# A nanobody against the Allobaculum protease Prp

The binder covered a patch of the ribosomal-processing cysteine protease Prp from Allobaculum made up of a helix, the loop after it and an adjoining strand. This surface mixed acidic side chains with small hydrophobic areas. All structures and binding outcomes described here came from a model, and none was measured.

Target sequence: MIRITVDLNQRNDIVSLQITGHADSAPYGKDLVCAGVSAVAITGLNAIDELFPDACDLECSNNRIRAAVRKPNAELQTALLMLATQLRNLAEDSAEYVTMETRQL

Starting nanobody sequence: QVQLVESGGGSVQAGGSLRLSCAASGSTFGLEPNGWYRQAPGKQRELVAAITALGGTEYADFVKGRFTISRDNAKNTVYLQMNSLKPEDTAVYYCKARRRFTAGEPMKWHYWGQGTQVTVSS

In silico complex, binder last:
């Protein structure tokens, strides 16, 4: 199961985005979904880092991709919303393998 | 091994100029120098200037138009032109490079040079 988590502050700004879970010995079809989610997340965070080089702390480990906002701004929020929306579309299309939740912090 | 090499530091009188450069060396897939940070004794490392996507730039407020960041893509090198230097600009200046993450392996998004000392005397 791939889990996408979006954390919001009390003003509903995105403060973090995290993807956990991994295509281990997954059933046929899950490998394709994991590749799709990873491609969107990684290229999206690469783009955010290029657009806003000092705005986020970024991490990729064996089973975790995470972005946490350090320097909030409105343009970054729009970019994060675009990325979160792309990931939601993937989760809705592949609900057997991908869950997405939004958490109010 | 990934290596960032800064040069151009040194000592100058207040009001003077220095030009820093940072080049990525070695076989480095996707490593791109794109920013300068500094650290004065007893302080945290802070952003000085960065090149953003689509030709943009970001400067710390204390720069106030005195510094200019630029990039030579052919040489994979980033520069910091520092004019009208002040004693408070005294710090170790670090190059930061970003590395495009690709799926498969854990790795850092950001890499740092070893630093070059800038000293501005009154």
């Amino acid at each position: 199961m791939i889990r996408i988590t979006v954390d919001l502050n009390q003003r509903n700004d995105i403060v973090s985005l995290q993807i956990t879970g991994h295509a281990d010995s997954a059933p046929y079809g899950k490998d394709l979904v994991c590749a799709g989610v990873s491609a969107v997340a990684i290229t999206g965070l690469n783009a955010i880092d290029e657009l806003f080089p000092d705005a986020c702390d970024l991490e990729c480990s064996n089973n975790r991709i995470r972005a946490a906002v350090r320097k909030p701004n409105a343009e970054l929020q729009t970019a994060l919303l675009m990325l979160a929306t792309q990931l939601r579309n993937l989760a809705e299309d592949s609900a057997e393998y991908v869950t997405m939740e939004t958490r109010q912090l | 091994q990934v290596q960032l090499v800064e040069s151009g530091g040194g000592s100058v009188q207040a009001g003077g100029s220095l030009r820093l450069s940072c080049a990525a060396s070695g076989s480095t897939f996707g490593l791109e120098p794109n920013g300068w940070y500094r650290q004065a004794p007893g302080k945290q490392r802070e952003l000085v200037a960065a090149i953003t996507a689509l030709g943009g730039t970001e400067y710390a407020d204390f720069v106030k138009g005195r510094f200019t960041i630029s990039r030579d893509n052919a040489k994979n090198t980033v520069y910091l032109q520092m004019n009208s230097l002040k004693p408070e600009d005294t710090a170790v200046y670090y190059c930061k490079a970003r590395r495009r993450f690709t799926a498969g392996e854990p790795m850092k998004w950001h890499y740092w040079g070893q630093g070059t000392q800038v000293t501005v005397s009154s």

Residues are numbered sequentially along each chain, not by an antibody scheme. All mutations were made in the binder, and each variant was built on and compared with the running best, initially the starting design.

At the outset, the binder's CDR3 lay along the target's helix (I42 to L51) and strand (L58 to S61). CDR2 met the end of the helix and the target's loop residue P53, while framework Y37 hydrogen-bonded to the target's D54.

## The CDR loops along the helix and strand

The first variant combined P106→E and H110→L in CDR3, and predicted affinity fell sharply. P106 had rested on the target's S61 and N62, and H110 had hydrogen-bonded to the target's D49. Glutamate removed a rigid ring and added charge near an acidic surface, while leucine could not form the hydrogen bond. The variant had no reliable pose, so these remained possible explanations only.

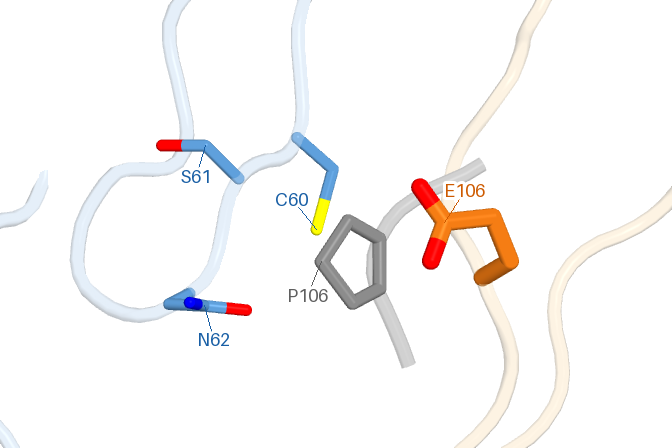
P106→E near the target's C60, S61 and N62, with the variant laid onto the earlier pose, the old side chain gray, the new one orange and target residues blue. In every panel, a dashed line is a polar contact in that particular model; the text counts only contacts that most of the models share.

G56→H and E58→N in CDR2, with F101→M in CDR3, were predicted to improve binding. M101 kept the backbone hydrogen bond to the target's N46 but lost phenylalanine's packing on I42 and C60. The binder's H56 made no lasting contact, and its N58 only grazed the target's L51 and P53. Elsewhere, the binder's K96 gained a salt bridge to the target's D54. That bridge and the removal of a negative charge may have helped, though no mutation was tested alone. This variant became the running best.

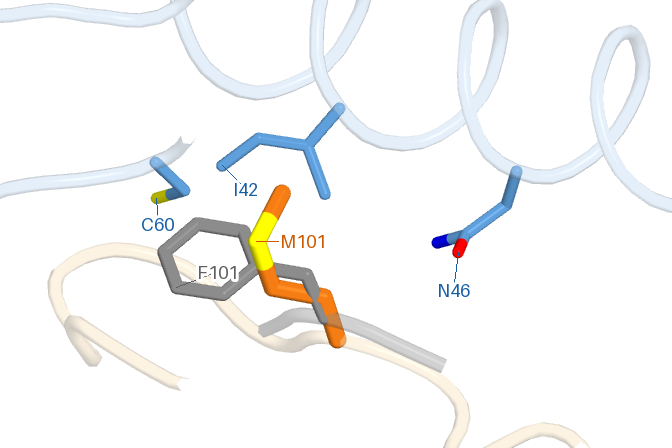
F101→M beside the target's I42, N46 and C60.

With R98→K, R99→M and T102→G in CDR3, predicted affinity stayed about level. R98 had formed a salt bridge with the target's D49 and a hydrogen bond with N46. In a shifted pose, K98 paired with the target's E50, and the binder's K96 moved from D54 to D49, so the charge pairs seemed to have been traded evenly. Binder positions 99 and 102 had hardly touched the target. The mutations were not kept.

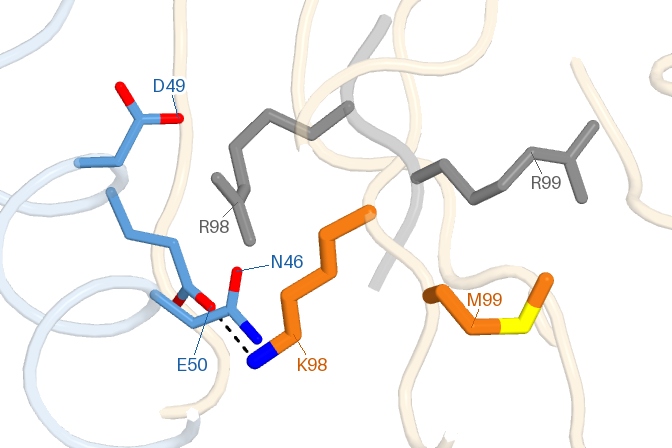
R98→K and R99→M with the target's N46, D49 and E50.

R98→K, this time with R99→K and G104→V, again left predicted affinity essentially unchanged. Both K98 and K96 found the same new partners as in the previous variant. K99 had no stable contact, and V104 merely brushed the target's I42. Lysine thus appeared able to stand in for arginine at binder position 98 in this pose, but the running best was retained.

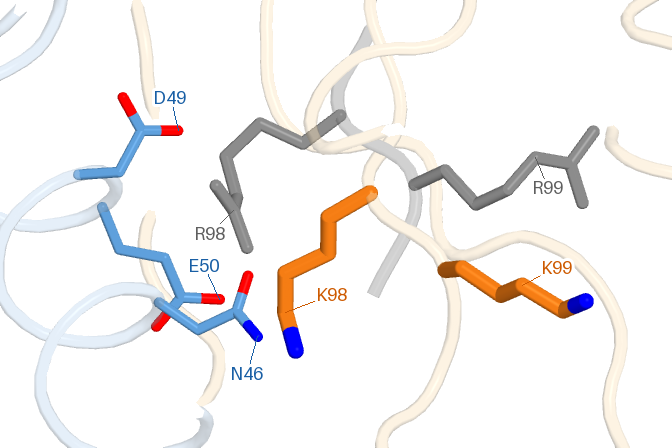
R98→K and R99→K with the target's N46, D49 and E50.

## The acidic end of the helix and its neighbors

Pairing R98→Y with H110→L lowered predicted affinity. Both original CDR3 residues had engaged the target's D49, arginine through a salt bridge and histidine through a hydrogen bond. Neither replacement offered a positive charge, which plausibly mattered, but the model could not place the variant with confidence.

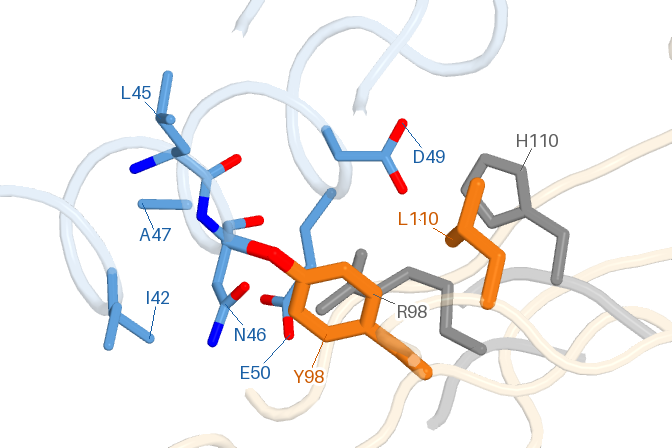
R98→Y and H110→L by the target's I42, L45, N46, A47, D49 and E50.

T102→N and H110→N were predicted to impair binding. N110 only skimmed the target's D49, where histidine had hydrogen-bonded, and N102 lost threonine's marginal contact with the target's I42. The binder's K96 also lost its salt bridge to the target's D54. New contacts from the binder's W109 to the target's N46 and D49 apparently did not compensate.

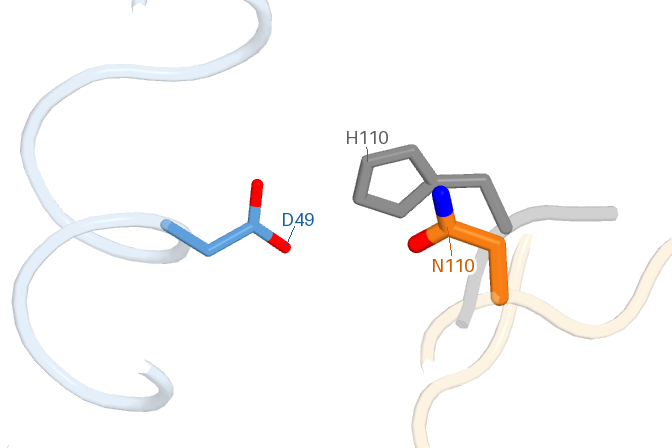
H110→N next to the target's D49.

Predicted affinity also fell with N58→T in CDR2 and H110→Q in CDR3. The binder's T58 lost asparagine's faint contact with the target's L51 and P53. Q110 came near the target's D49 and D54 without hydrogen-bonding to either. In this pose, an amide seemed not to reproduce histidine's interaction, although the CDR2 mutation could also have contributed.

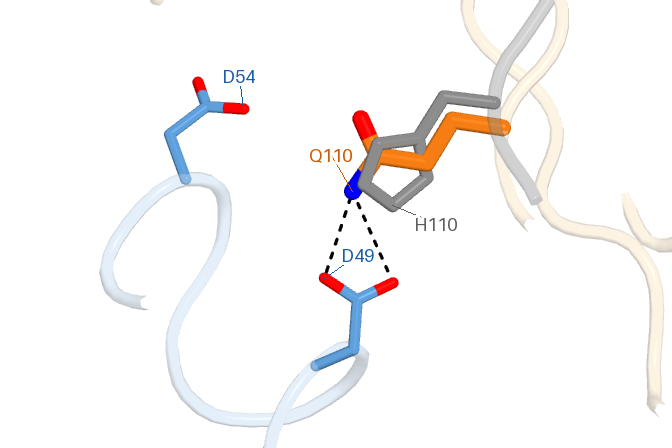
H110→Q near the target's D49 and D54.

T52→Y in CDR2 and H110→Y in CDR3 brought a steep fall in predicted affinity. T52 had sat against the target's E50 and L51, where a large ring may not have fitted, and the histidine that bonded to the target's D49 was again removed. No dependable pose emerged to distinguish these effects.

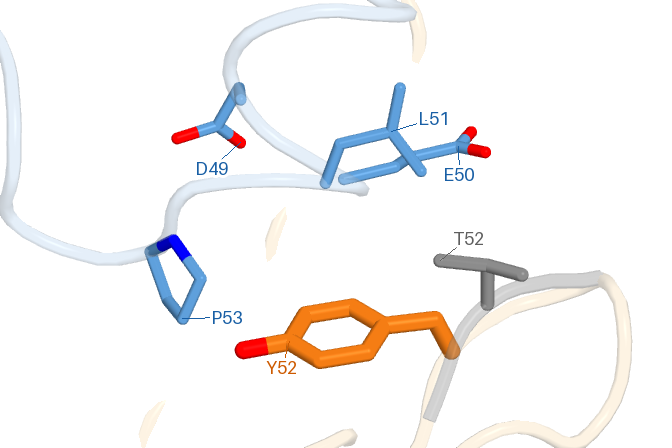
T52→Y with the target's D49, E50, L51 and P53.

The CDR3 combination of R99→H, E105→I and W109→K was predicted to impair binding. W109 had covered the target's strand residues L58 and C60, whereas K109 formed a salt bridge with the target's D57. Binder positions 99 and 105 lost only glancing contacts. The result suggested that this charge pair was a poor exchange for hydrophobic packing on the strand.

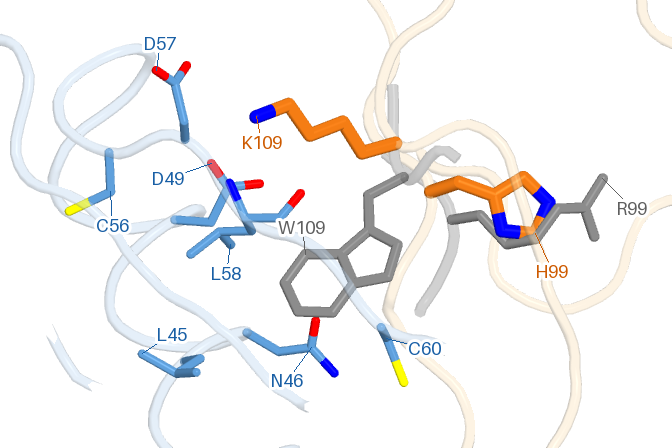
W109→K and R99→H with the target's L45, N46, D49, C56, D57, L58 and C60.

Predicted affinity rose when E32→N in CDR1 was combined with W109→L and H110→D in CDR3. E32 had lain close to the like-charged E50 of the target, and asparagine removed that apparent repulsion. L109 maintained hydrophobic contact with the strand, at the target's L58 and E59. D110 made no steady contact, so the histidine's hydrogen bond was dispensable in this combination.

The pose also shifted. The binder's N34 gained a hydrogen bond to the target's D54, its Y37 gained one to R70, and its A50 packed against D54. The gain could not be assigned to any single mutation, and all were carried forward in the new running best.

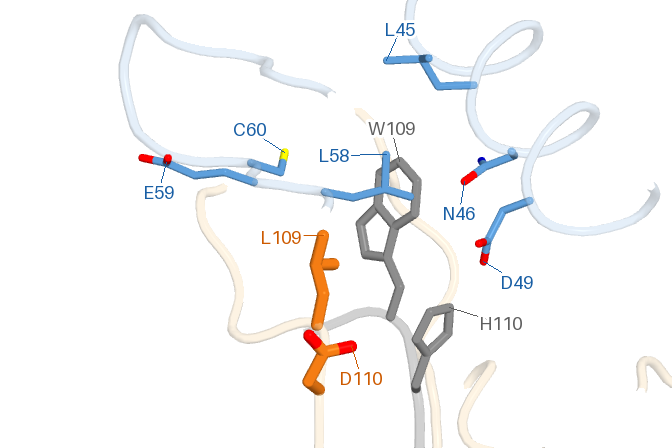
W109→L and H110→D with the target's L45, N46, D49, L58, E59 and C60.

## CDR2 and CDR3 around the target's loop

I51→L in CDR2 with R98→H in CDR3 was predicted to impair binding severely. In the running best, R98 packed on the target's D49 and L58, formed a salt bridge with D49 and hydrogen-bonded to the C56 backbone. Histidine, shorter and mostly neutral, only grazed D49. The pose moved, and the recently gained contacts of the binder's N34, Y37 and A50 with the target's D54 and R70 were lost. Since the binder's I51 had scarcely touched the target, losing arginine seemed the likelier cause.

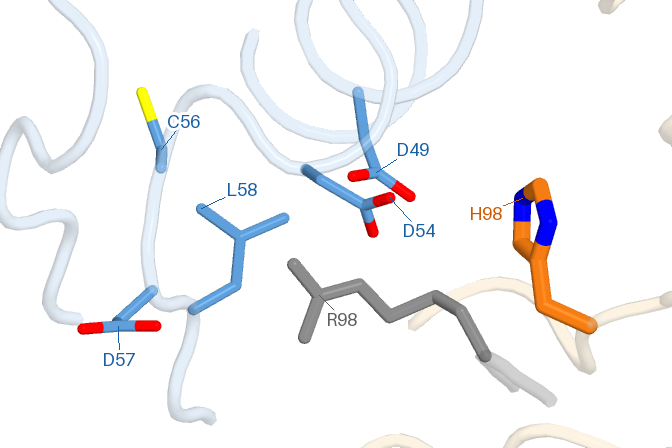
R98→H among the target's D49, D54, C56, D57 and L58.

With H56→Y in CDR2 and K96→M in CDR3, predicted affinity fell. Tyrosine packed on the target's L51 and P53, as histidine had come to do. Methionine could not retain lysine's salt bridge to the target's D54, and the binder's N34 and A50 lost their contacts with that aspartate too. This pointed to a role for the positive charge at binder position 96.

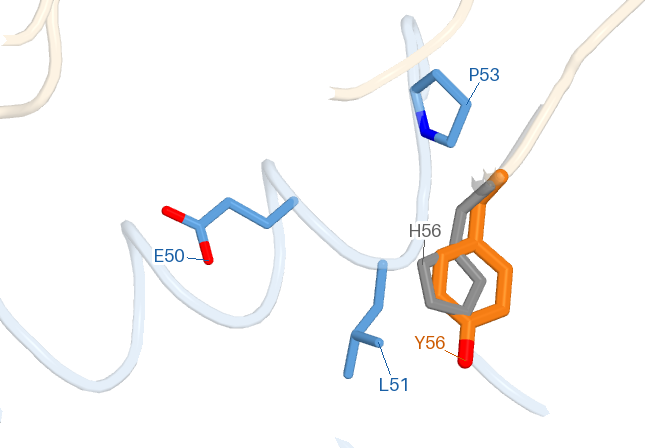
H56→Y against the target's E50, L51 and P53.

A large drop in predicted affinity followed K96→W, P106→G and L109→I, all in CDR3. W96 packed on the target's P53 instead of pairing with D54. G106 traded proline's packing on the target's S61 and N62 for a backbone hydrogen bond with C60, and I109 lost leucine's hold on the strand. The pose shifted, and the hydrogen bonds from the binder's N34 to D54 and Y37 to R70 disappeared. These losses probably outweighed the new contacts.

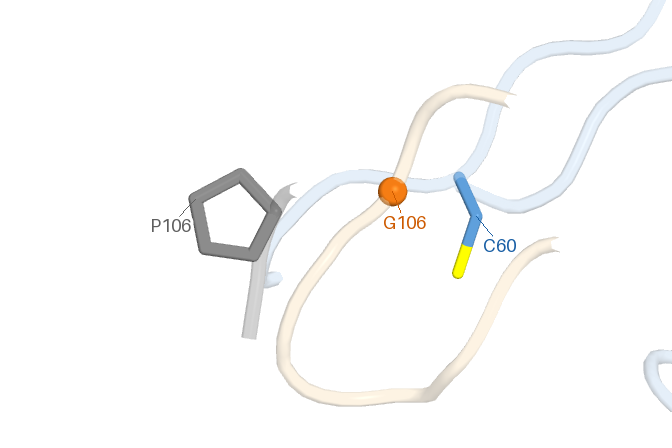
P106→G beside the target's C60, with the old binder laid onto the new pose.

T52→D in CDR2 and R98→Y in CDR3 sharply lowered predicted affinity. T52 had hydrogen-bonded to both the side chain and backbone of the target's E50, so aspartate would have brought like charges together. Tyrosine could not preserve the salt bridge from R98 to the target's D49. Both explanations were tentative, as the variant's placement was uncertain.

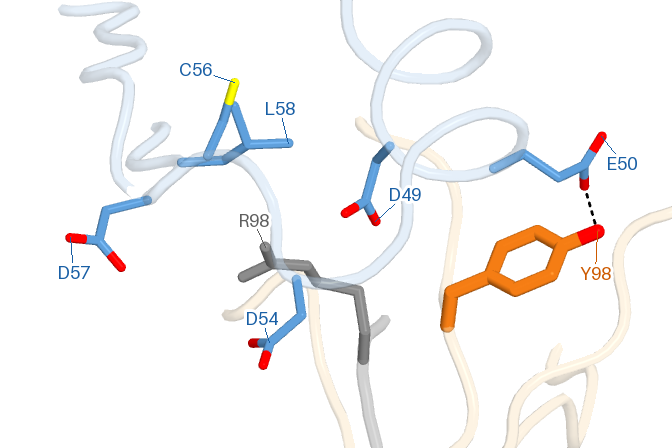
R98→Y with the target's D49, E50, D54, C56, D57 and L58.

A50→Y in CDR2, with R100→L and T102→W in CDR3, was predicted to impair binding greatly. The small alanine had fitted against the target's P53 and D54. In a displaced pose, tyrosine packed on the target's L51 and P53 and bonded to the L51 backbone, while hydrogen bonds from the binder's N34, Y37 and T52 were lost. L100 still packed on the target's N46, and W102 made only slight contact. Crowding at binder position 50 was therefore a plausible cause.

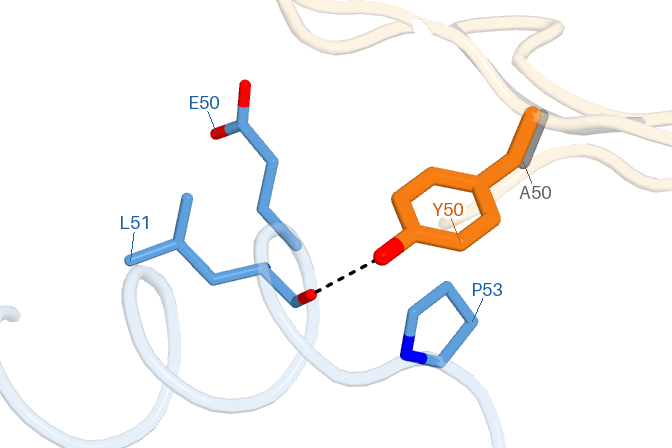
A50→Y near the target's E50, L51 and P53, with the old binder laid onto the new pose.

T52→S and L54→G, both in CDR2, raised predicted affinity. Serine preserved threonine's hydrogen bonds to the target's E50 and its packing on E50 and P53. Glycine gave up leucine's packing on E50 but kept the backbone hydrogen bond. The binder's H56 now also hydrogen-bonded to the target's E50, and R98 gained a salt bridge to the target's D54. Smaller side chains may have let CDR2 settle more snugly on the end of the helix. Both mutations were kept.

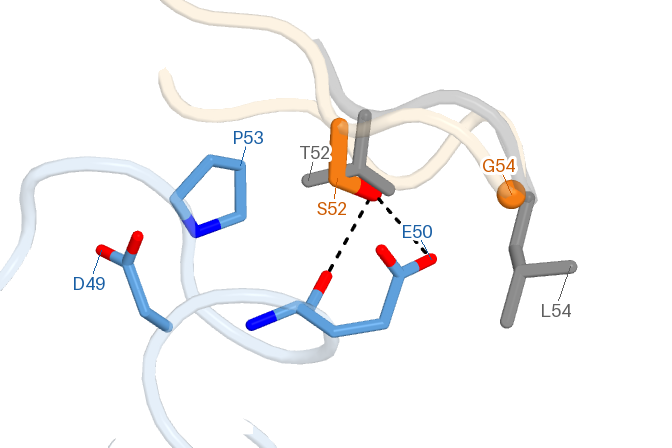
T52→S and L54→G with the target's D49, E50 and P53.

## The complex as a whole

This last variant was the best overall, with a confidently modelled interface and a predicted affinity far above that of the start. It carried E32→N, T52→S, L54→G, G56→H, E58→N, F101→M, W109→L and H110→D.

Final nanobody sequence: QVQLVESGGGSVQAGGSLRLSCAASGSTFGLNPNGWYRQAPGKQRELVAAISAGGHTNYADFVKGRFTISRDNAKNTVYLQMNSLKPEDTAVYYCKARRRMTAGEPMKLDYWGQGTQVTVSS

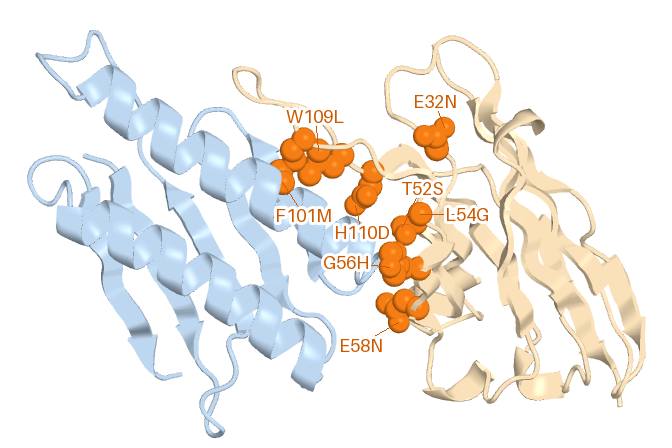
The whole final complex, with the target pale blue, the binder pale orange and side chains that differ from the start as orange spheres.

## What the target asked of a binder

Because mutations came in groups, the preferences at individual positions were inferred. The predictions favored positive side chains at binder positions 96 and 98, facing the target's D49 and D54, with lysine at 96 supported by hydrogen bonds from N34 and Y37 to D54. At the binder's edge of the interface, Y37 also engaged the target's R70, and framework D61 paired with the target's K71.

Against the target's E50, L51 and P53, the predictions favored a compact CDR2 rich in hydrogen-bonding groups: alanine at 50, serine at 52, glycine at 54, histidine at 56 and asparagine at 58. Hydrophobic CDR3 residues covered the remaining surface. M101 lay on the target's I42, L45, N46 and C60, P106 on S61 and N62, and L109 on L58 and E59, while the M107 backbone bonded to C60. Binder position 110 depended on context, since histidine seemed to suit the early pose but the later one needed no contact there.

The predictions argued against neutral replacements at binder positions 96 and 98, bulky rings at 50 and 52, acidic side chains close to the target's E50, and giving up the packing of positions 106 and 109 along the strand.